Interface changes in an antibody Fv designed against a Phaeosphaeriaceae ABM domain-containing protein

The starting design was an antibody Fv that sat with its heavy chain mainly against a loop of the target, an ABM domain-containing protein from Phaeosphaeriaceae, and its light chain across the neighbouring helices and strand. Every structure and binding effect described here was predicted by computation, not measured.

Target sequence: MAASATPQAAITTSVHVKVIVDPVNTAAFLAALKRAQTVVTALPESVSWELYHKPEAPGEFRYTENWNASLEWIMAAAAENEACQEYFATTEKMLIKPREMEVWTRMDGDGWVVLKE

Starting design: VH: DVQLQESGPSLVKPSQTLSLTCSVTGDSVTSGWWSWIRKFPGNRLEYMGYVQSDGGVNYNPSLKSRISITRDTSKNQYYLDLNSVTTEDTATYYCANHAPSYWGQGTLVTVSA VL: DIVLTQSPATLSVTPGNSVSLSCRASQSILGNLHWYQQKSHESPRLLIKAALRRASGIPSRFSGSGSGTDFTLSINSVETEDFGMYFCQQETADTSTFGGGTKLEIK

In silico complex, binder last:
């Protein structure tokens, strides 16, 4: 399987989004998020996508999007994408407070990136 | 359609508490977050704070000692109380939904002796 | 505190021409910037959400750009109904502030 190992994919932008969903909306929120995830991860610029939760804090989620693209490009793509627009429009009222977004750059040197099979 | 309507006194004396009500139709105050925003003479807007769907609150730090935002879910209303007002609190007060994409019509509150 | 500085304070334009309104944040707010229009005797109206996303029902002549600290609202071919005040707003998880506004007026 060595030939199937991808060289460290270029990731220029890591977007971390924290949302706090009203627990009564969790199923609807996850359904809307899944539709957006599907469209986002079909883009060649999308490298990986993960969803996290805290069992002790129901409704609290964080998702990470790793991109080979600039933040400006990512934001423009989302603004033009109907599934992303629908996700934002339908989920806004499901949250108990505004979304938090953080943007990070991966440290690619000095062995900080370790990808395992 | 979501509609928001502010109600309350248009004149409040210094040192008193300014109390306003926002009545909401077309959506539930238990969904999302619900804000108070004010516009001073001279067109400066100030975000005052919001109440969350679970009843938690978030206040502008500059107002934190004087502000209270509460709700009554059975009436589908939420409220602003601003204590110890001065003439500097004269403004048009708006309630707004979580986005905010829907705003009330605004109510002018004048603080004077 | 995140300070939003809007410029210019007043912008005079002949209908049919295009304009750009600036909003600059004192520190990075990523894309968490919203644009509003307020005409005389009306409530504010959301134009652009999250720097780039045009709100429902907003004409395509309105567009937003920018990220980080420098943001622009562009109005292509200004129409007479576009005159009024324009505000930017930043919204991070626990804070929200508005810019001082730009008045768009007929030249």

Binder residues carry the prefix H: or L: for the heavy or light chain, and target residues have no prefix. Numbering is sequential along each chain.

In the heavy chain, H:W33, H:Y50, H:Q52 and H:S53 together covered the loop from L95 to P98, while H:S31 and H:H98 met the helix just before it. In the light chain, L:L30 and L:A93 rested on the strand from E100 to V103, and L:L52 and L:R53 lay on a helical surface made of M75, A76, A79 and F88.

The first mutant, L:K49N, replaced a framework lysine that formed a salt bridge with E92. It ranked about level with the starting design, which remained the working design. The asparagine made no lasting target contact, suggesting that the salt bridge contributed little on balance.

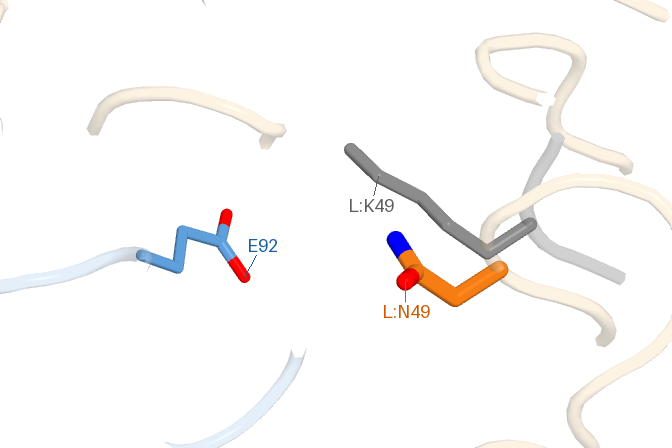
L:K49N beside E92, with the old side chain in gray, the new one in orange and the target in blue. Here and below, any dashes link polar atoms that lie close in one sampled model; only those that persist from model to model count as bonds in the text.

H:Q52F put an aromatic ring in place of a CDR-H2 glutamine that lay against I96 and K97. This mutant was a poorer predicted binder and was set aside. It could not be placed reliably on the target, so no contacts were available to explain the loss.

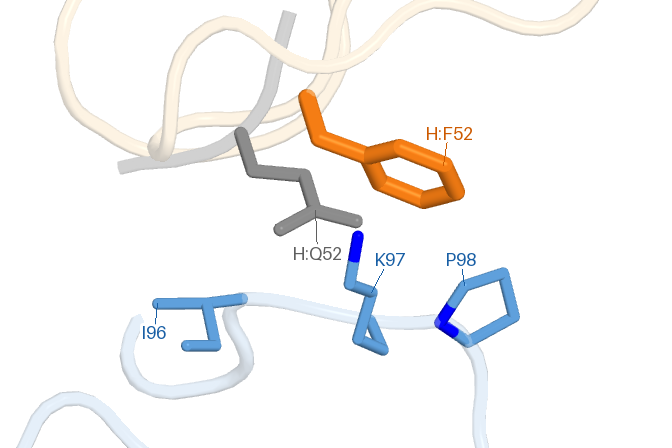
H:Q52F with I96, K97 and P98.

H:S31R + H:Y50R + L:L52M + L:E91R altered both chains. H:S31 had hydrogen-bonded to the K93 backbone, H:Y50 had rested on K97 and P98, L:L52 had met M75 and A76, and L:E91 had grazed P98. The combination was predicted to weaken binding greatly and was dropped. Its binding geometry was uncertain. Added arginines near K93 and K97 may have caused repulsion, but no single change could be blamed.

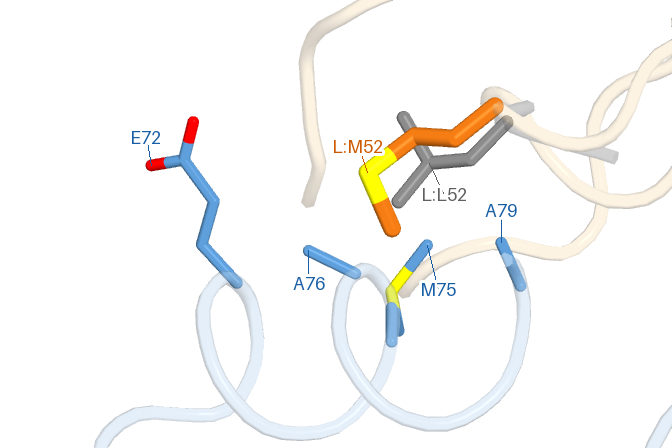
L:L52M near E72, M75, A76 and A79, with the mutant laid onto the earlier design's pose.

H:G32Y replaced a CDR-H1 glycine in faint contact with K93, L95 and I96. The mutant ranked far lower and was not kept. No dependable complex emerged; possibly there was too little room for a tyrosine so close to the target loop.

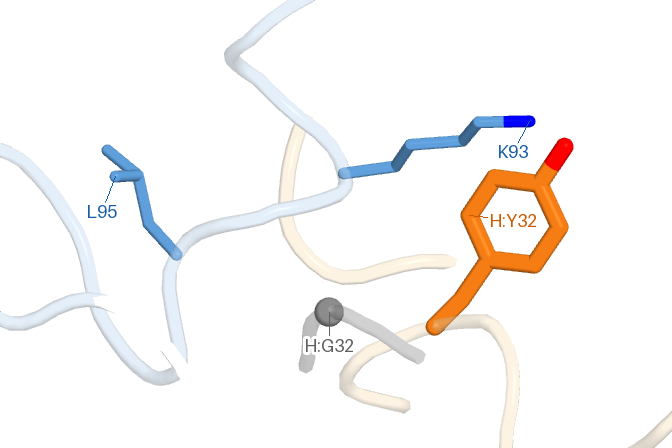
H:G32Y near K93 and L95, superimposed on the earlier design's pose.

In CDR-L1, L:G31R changed a glycine that just brushed M75. This was expected to reduce affinity sharply, and the glycine stayed. The mutant's position on the target was unresolved, although a long, charged side chain would plausibly fit badly beside this largely nonpolar helical surface.

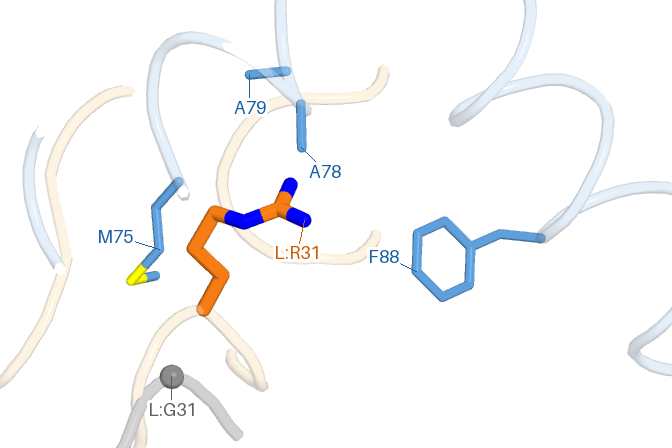
L:G31R with M75, A78, A79 and F88.

L:T92N exchanged a CDR-L3 threonine that had no consistent contact with the target. The mutant was a better predicted binder and became the working design. The asparagine hydrogen-bonded to the backbone of M101. Its amide reaches farther than a threonine hydroxyl and pairs well with exposed strand backbone, which probably accounted for the gain.

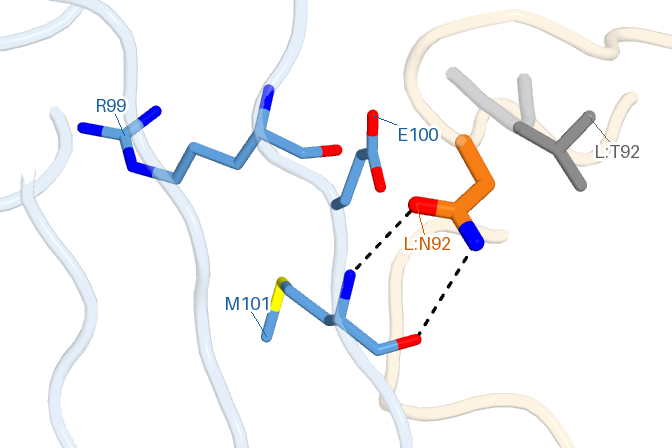
L:T92N alongside R99, E100 and M101.

Next came H:Q52E + H:S53I + H:H98V + L:I29L. In the working design, H:Q52 lay against K97 and H:S53 against I96, while H:H98 only grazed E92 and L:I29 only grazed L71. The mutant was expected to be a weaker binder and was discarded. H:E52 contacted I96 and formed a salt bridge with K97, and L:R53 gained contact with Q85. However, H:I53 merely skimmed K93, L95 and I96, H:V98 lost touch with the target, and L:L29 stayed peripheral. The new charge pair apparently did not offset the costs, which could not be traced to one change.

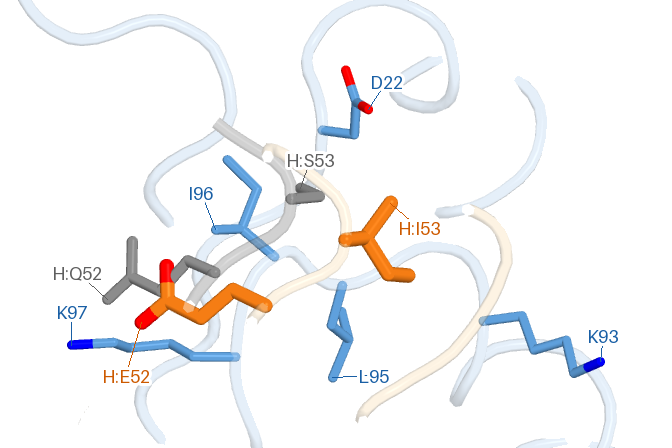
H:Q52E + H:S53I with D22, K93, L95, I96 and K97.

H:Y50P + L:L30M + L:E91S + L:D94Y involved residues facing the target's loop and strand. H:Y50 had covered K97 and P98, L:E91 had met P98, and L:L30 had nestled among V15, L71, M75, M101 and V103. L:D94 had paired with K97 while lying near the like-charged E100. This mutant was a much poorer predicted binder and was not carried forward. It gave no trustworthy pose. Proline in place of tyrosine could have removed packing and strained the backbone, but that change was not tested alone.

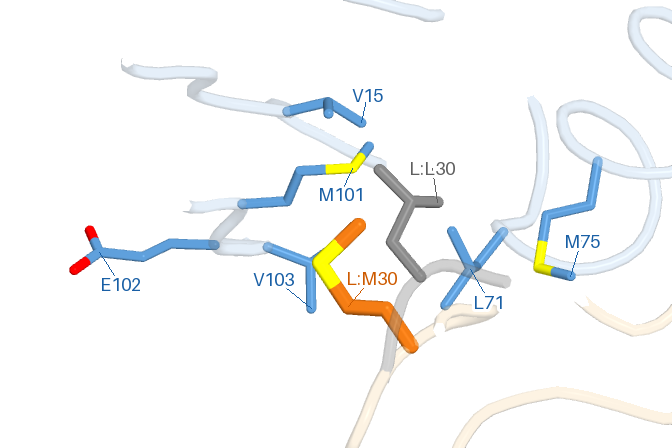
L:L30M among V15, L71, M75, M101, E102 and V103.

L:A50R lengthened a CDR-L2 alanine that made no stable target contact. The change was predicted to strengthen binding and was adopted. The arginine hydrogen-bonded to Q85 and lay against F88. Nearby, L:R53 gained a hydrogen bond to the A79 backbone and contact with Q85, while H:A99 met E92 and the salt bridge from L:K49 to E92 was lost. The likely benefit was a side chain long enough to reach the helix.

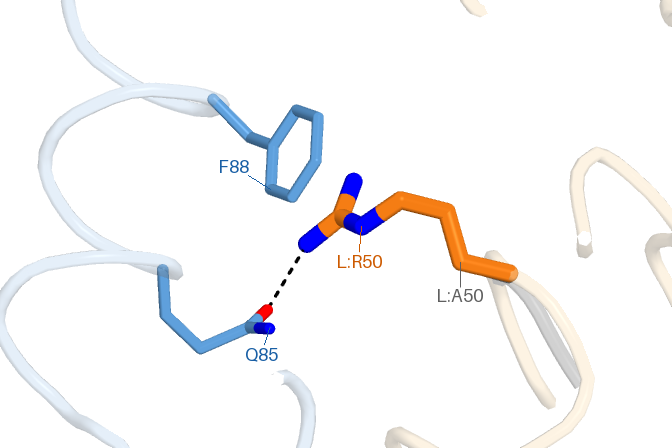
L:A50R with Q85 and F88.

H:G32E placed an acid at the glycine that lightly touched K93, L95 and I96. The mutant was expected to be a far weaker binder and was rejected. It could not be positioned with confidence. Since tyrosine and glutamate both fared badly, the site probably needed glycine's small size or backbone flexibility.

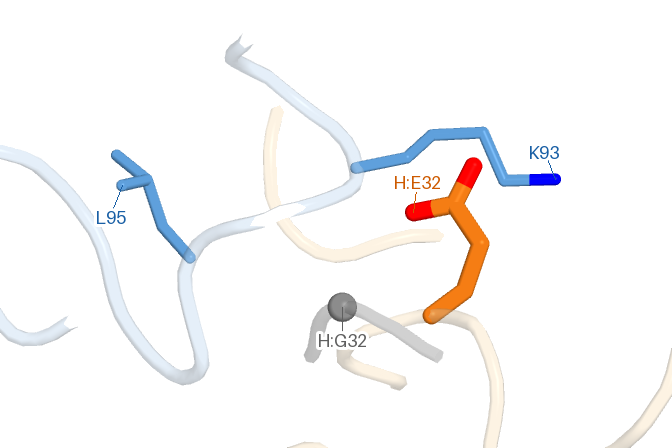
H:G32E near K93 and L95, overlaid on the earlier design's pose.

L:R53K shortened an arginine that bonded to the A79 backbone, formed a salt bridge with E82 and leaned on Q85. Predicted binding was essentially unchanged, and the working design kept arginine. Lysine retained only the Q85 contact, implying that the arginine's polar interactions brought little net benefit.

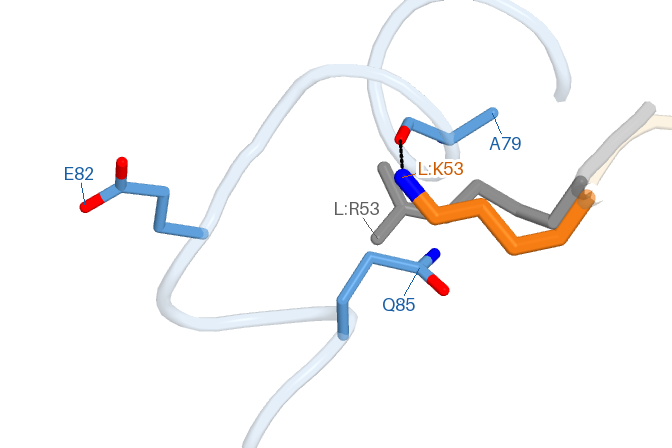
L:R53K with A79, E82 and Q85.

In CDR-H3, H:A99Y enlarged an alanine that rested on E92. The mutant ranked about the same and was not adopted. Tyrosine likewise contacted only E92, so the ring seemed to be accommodated without finding a new partner.

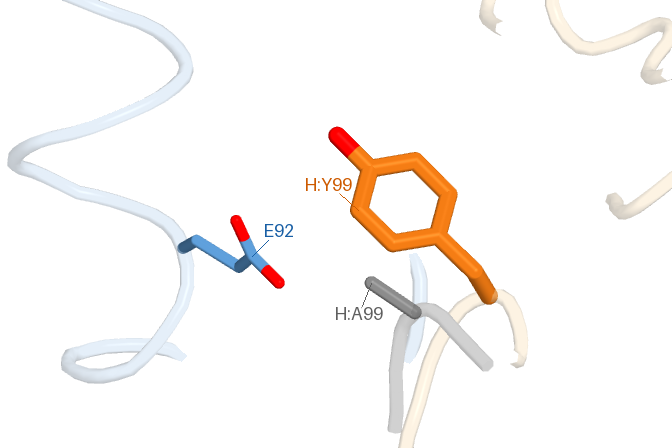
H:A99Y beside E92.

L:L30V trimmed the leucine that sat against V15, L71, M101 and V103. This change was expected to enhance affinity and entered the working design. Valine kept L71, M101 and V103, gave up V15 and added E102. Elsewhere, L:N92 settled against M101, and the H:S31 bond to K93 and the L:K49 salt bridge returned, while H:Q52, H:S53 and H:A99 lost their contacts with K97, I96 and E92, respectively. The shorter side chain may have seated the light chain more snugly on the strand, though these scattered shifts left the cause uncertain.

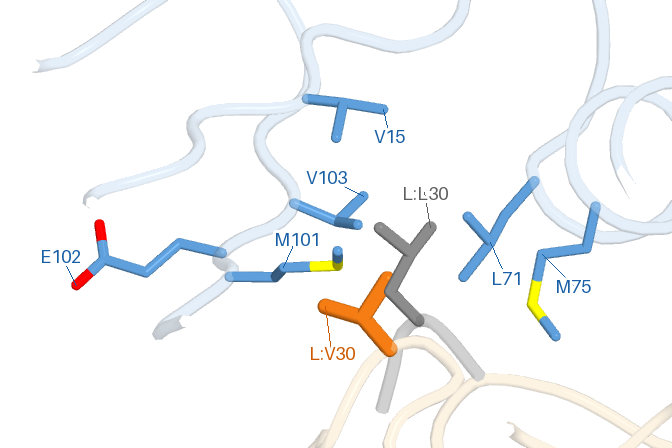
L:L30V among V15, L71, M75, M101, E102 and V103.

H:H98Q + L:R50F + L:L52I + L:R53W mainly reworked CDR-L2. H:H98 had lain against E92 and K93, L:R50 had bonded to Q85 and touched F88, and L:L52 had contacted M75 and A79. L:R53 had engaged the A79 backbone, E82 and Q85. The mutant ranked higher and became the working design.

L:F50 now rested on F88, R99 and M101, and L:I52 on M75, A78 and A79. L:W53 spread across A78, A79, C84, Q85 and F88 and hydrogen-bonded to the A78 backbone. H:Q98 only grazed E92. H:W33 gained contact with E92, H:Q52 and H:S53 regained the loop, and H:S31 lost its hydrogen bond. Aromatic rings probably matched the largely nonpolar surface around F88 better than arginines had, although this mutant could not separate the four changes.

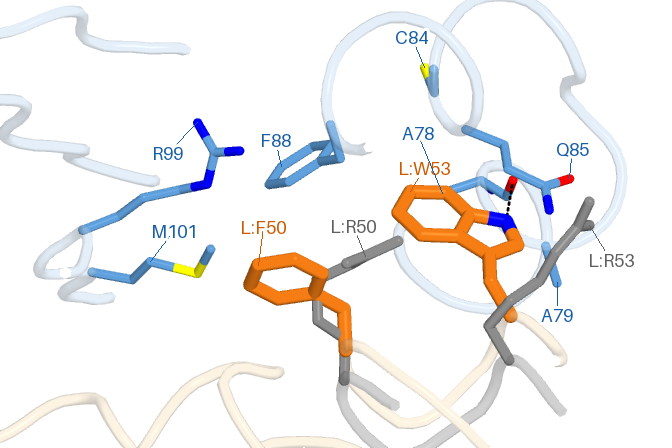
L:R53W + L:R50F with A78, A79, C84, Q85, F88, R99 and M101.

H:S31D introduced a negative charge at a serine that now barely reached K93. No appreciable change in affinity was predicted, and serine was retained. The aspartate was just as marginal and formed no salt bridge with the lysine, which may explain the lack of effect.

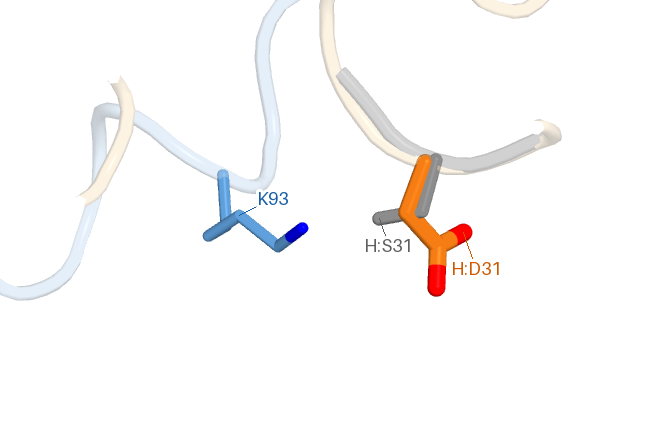
H:S31D beside K93.

L:W53R restored arginine in place of the tryptophan that bonded to the A78 backbone and covered A78, A79, C84, Q85 and F88. The reversal ranked lower, so tryptophan stayed. Arginine bonded to the Q85 backbone and touched Q85 and F88, but left A78, A79 and C84. L:I52 also lost A78, and H:Q52 and H:S53 lost their loop contacts. This isolated a contribution from the tryptophan, probably because its broad ring covered helical surface that arginine could not.

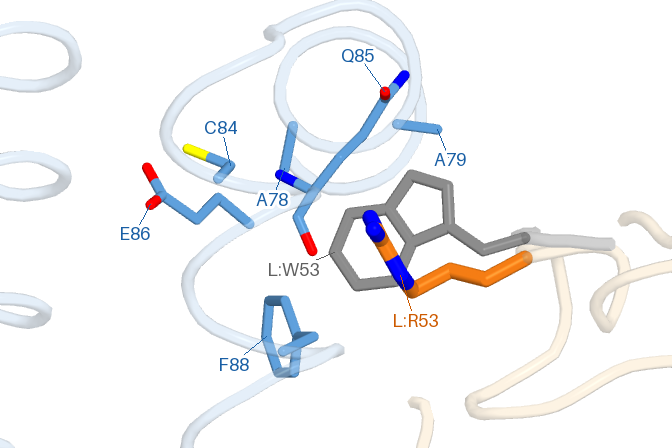
L:W53R with A78, A79, C84, Q85, E86 and F88.

The best design overall carried H:H98Q + L:L30V + L:A50F + L:L52I + L:R53W + L:T92N. It was a far better predicted binder than the starting design, and its interface was modelled with confidence.

Final design: VH: DVQLQESGPSLVKPSQTLSLTCSVTGDSVTSGWWSWIRKFPGNRLEYMGYVQSDGGVNYNPSLKSRISITRDTSKNQYYLDLNSVTTEDTATYYCANQAPSYWGQGTLVTVSA VL: DIVLTQSPATLSVTPGNSVSLSCRASQSIVGNLHWYQQKSHESPRLLIKFAIWRASGIPSRFSGSGSGTDFTLSINSVETEDFGMYFCQQENADTSTFGGGTKLEIK

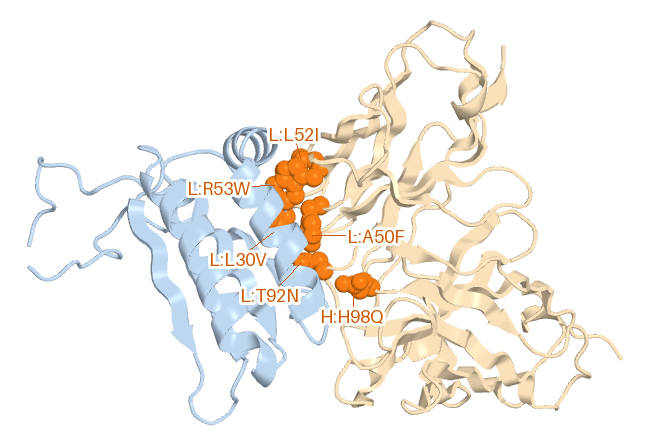
The whole final complex, with the target in pale blue, the binder in pale orange and side chains that differ from the start as orange spheres.

Against this target, the predictions favored nonpolar coverage of the helical surface around M75, A78, A79 and F88. The clearest case was tryptophan at L:53. Phenylalanine at L:50 and isoleucine at L:52 accompanied it but were not tested alone, and the gain from L:A50R suggested that L:50 benefits from a side chain able to reach F88. Along the strand, the predictions favored a compact hydrophobic valine at L:30 and an asparagine at L:92 bonded to the M101 backbone, near the bond from L:N32 to the R99 backbone. The loop from I96 to P98 was held by the original aromatics H:W33 and H:Y50 and the polar H:Q52 and H:S53.

The predictions argued against replacing the glycines H:G32 and L:G31 with bulky or charged residues, and against phenylalanine at H:52. Both combinations that altered H:Y50 and L:E91 ranked far lower, making those residues prudent to keep. The final model had salt bridges from H:D27 to K93 and from L:K49 to E92, but gaining or losing a charge pair was a poor guide to predicted binding. Well-fitted nonpolar side chains and hydrogen bonding to the strand backbone were the better guides.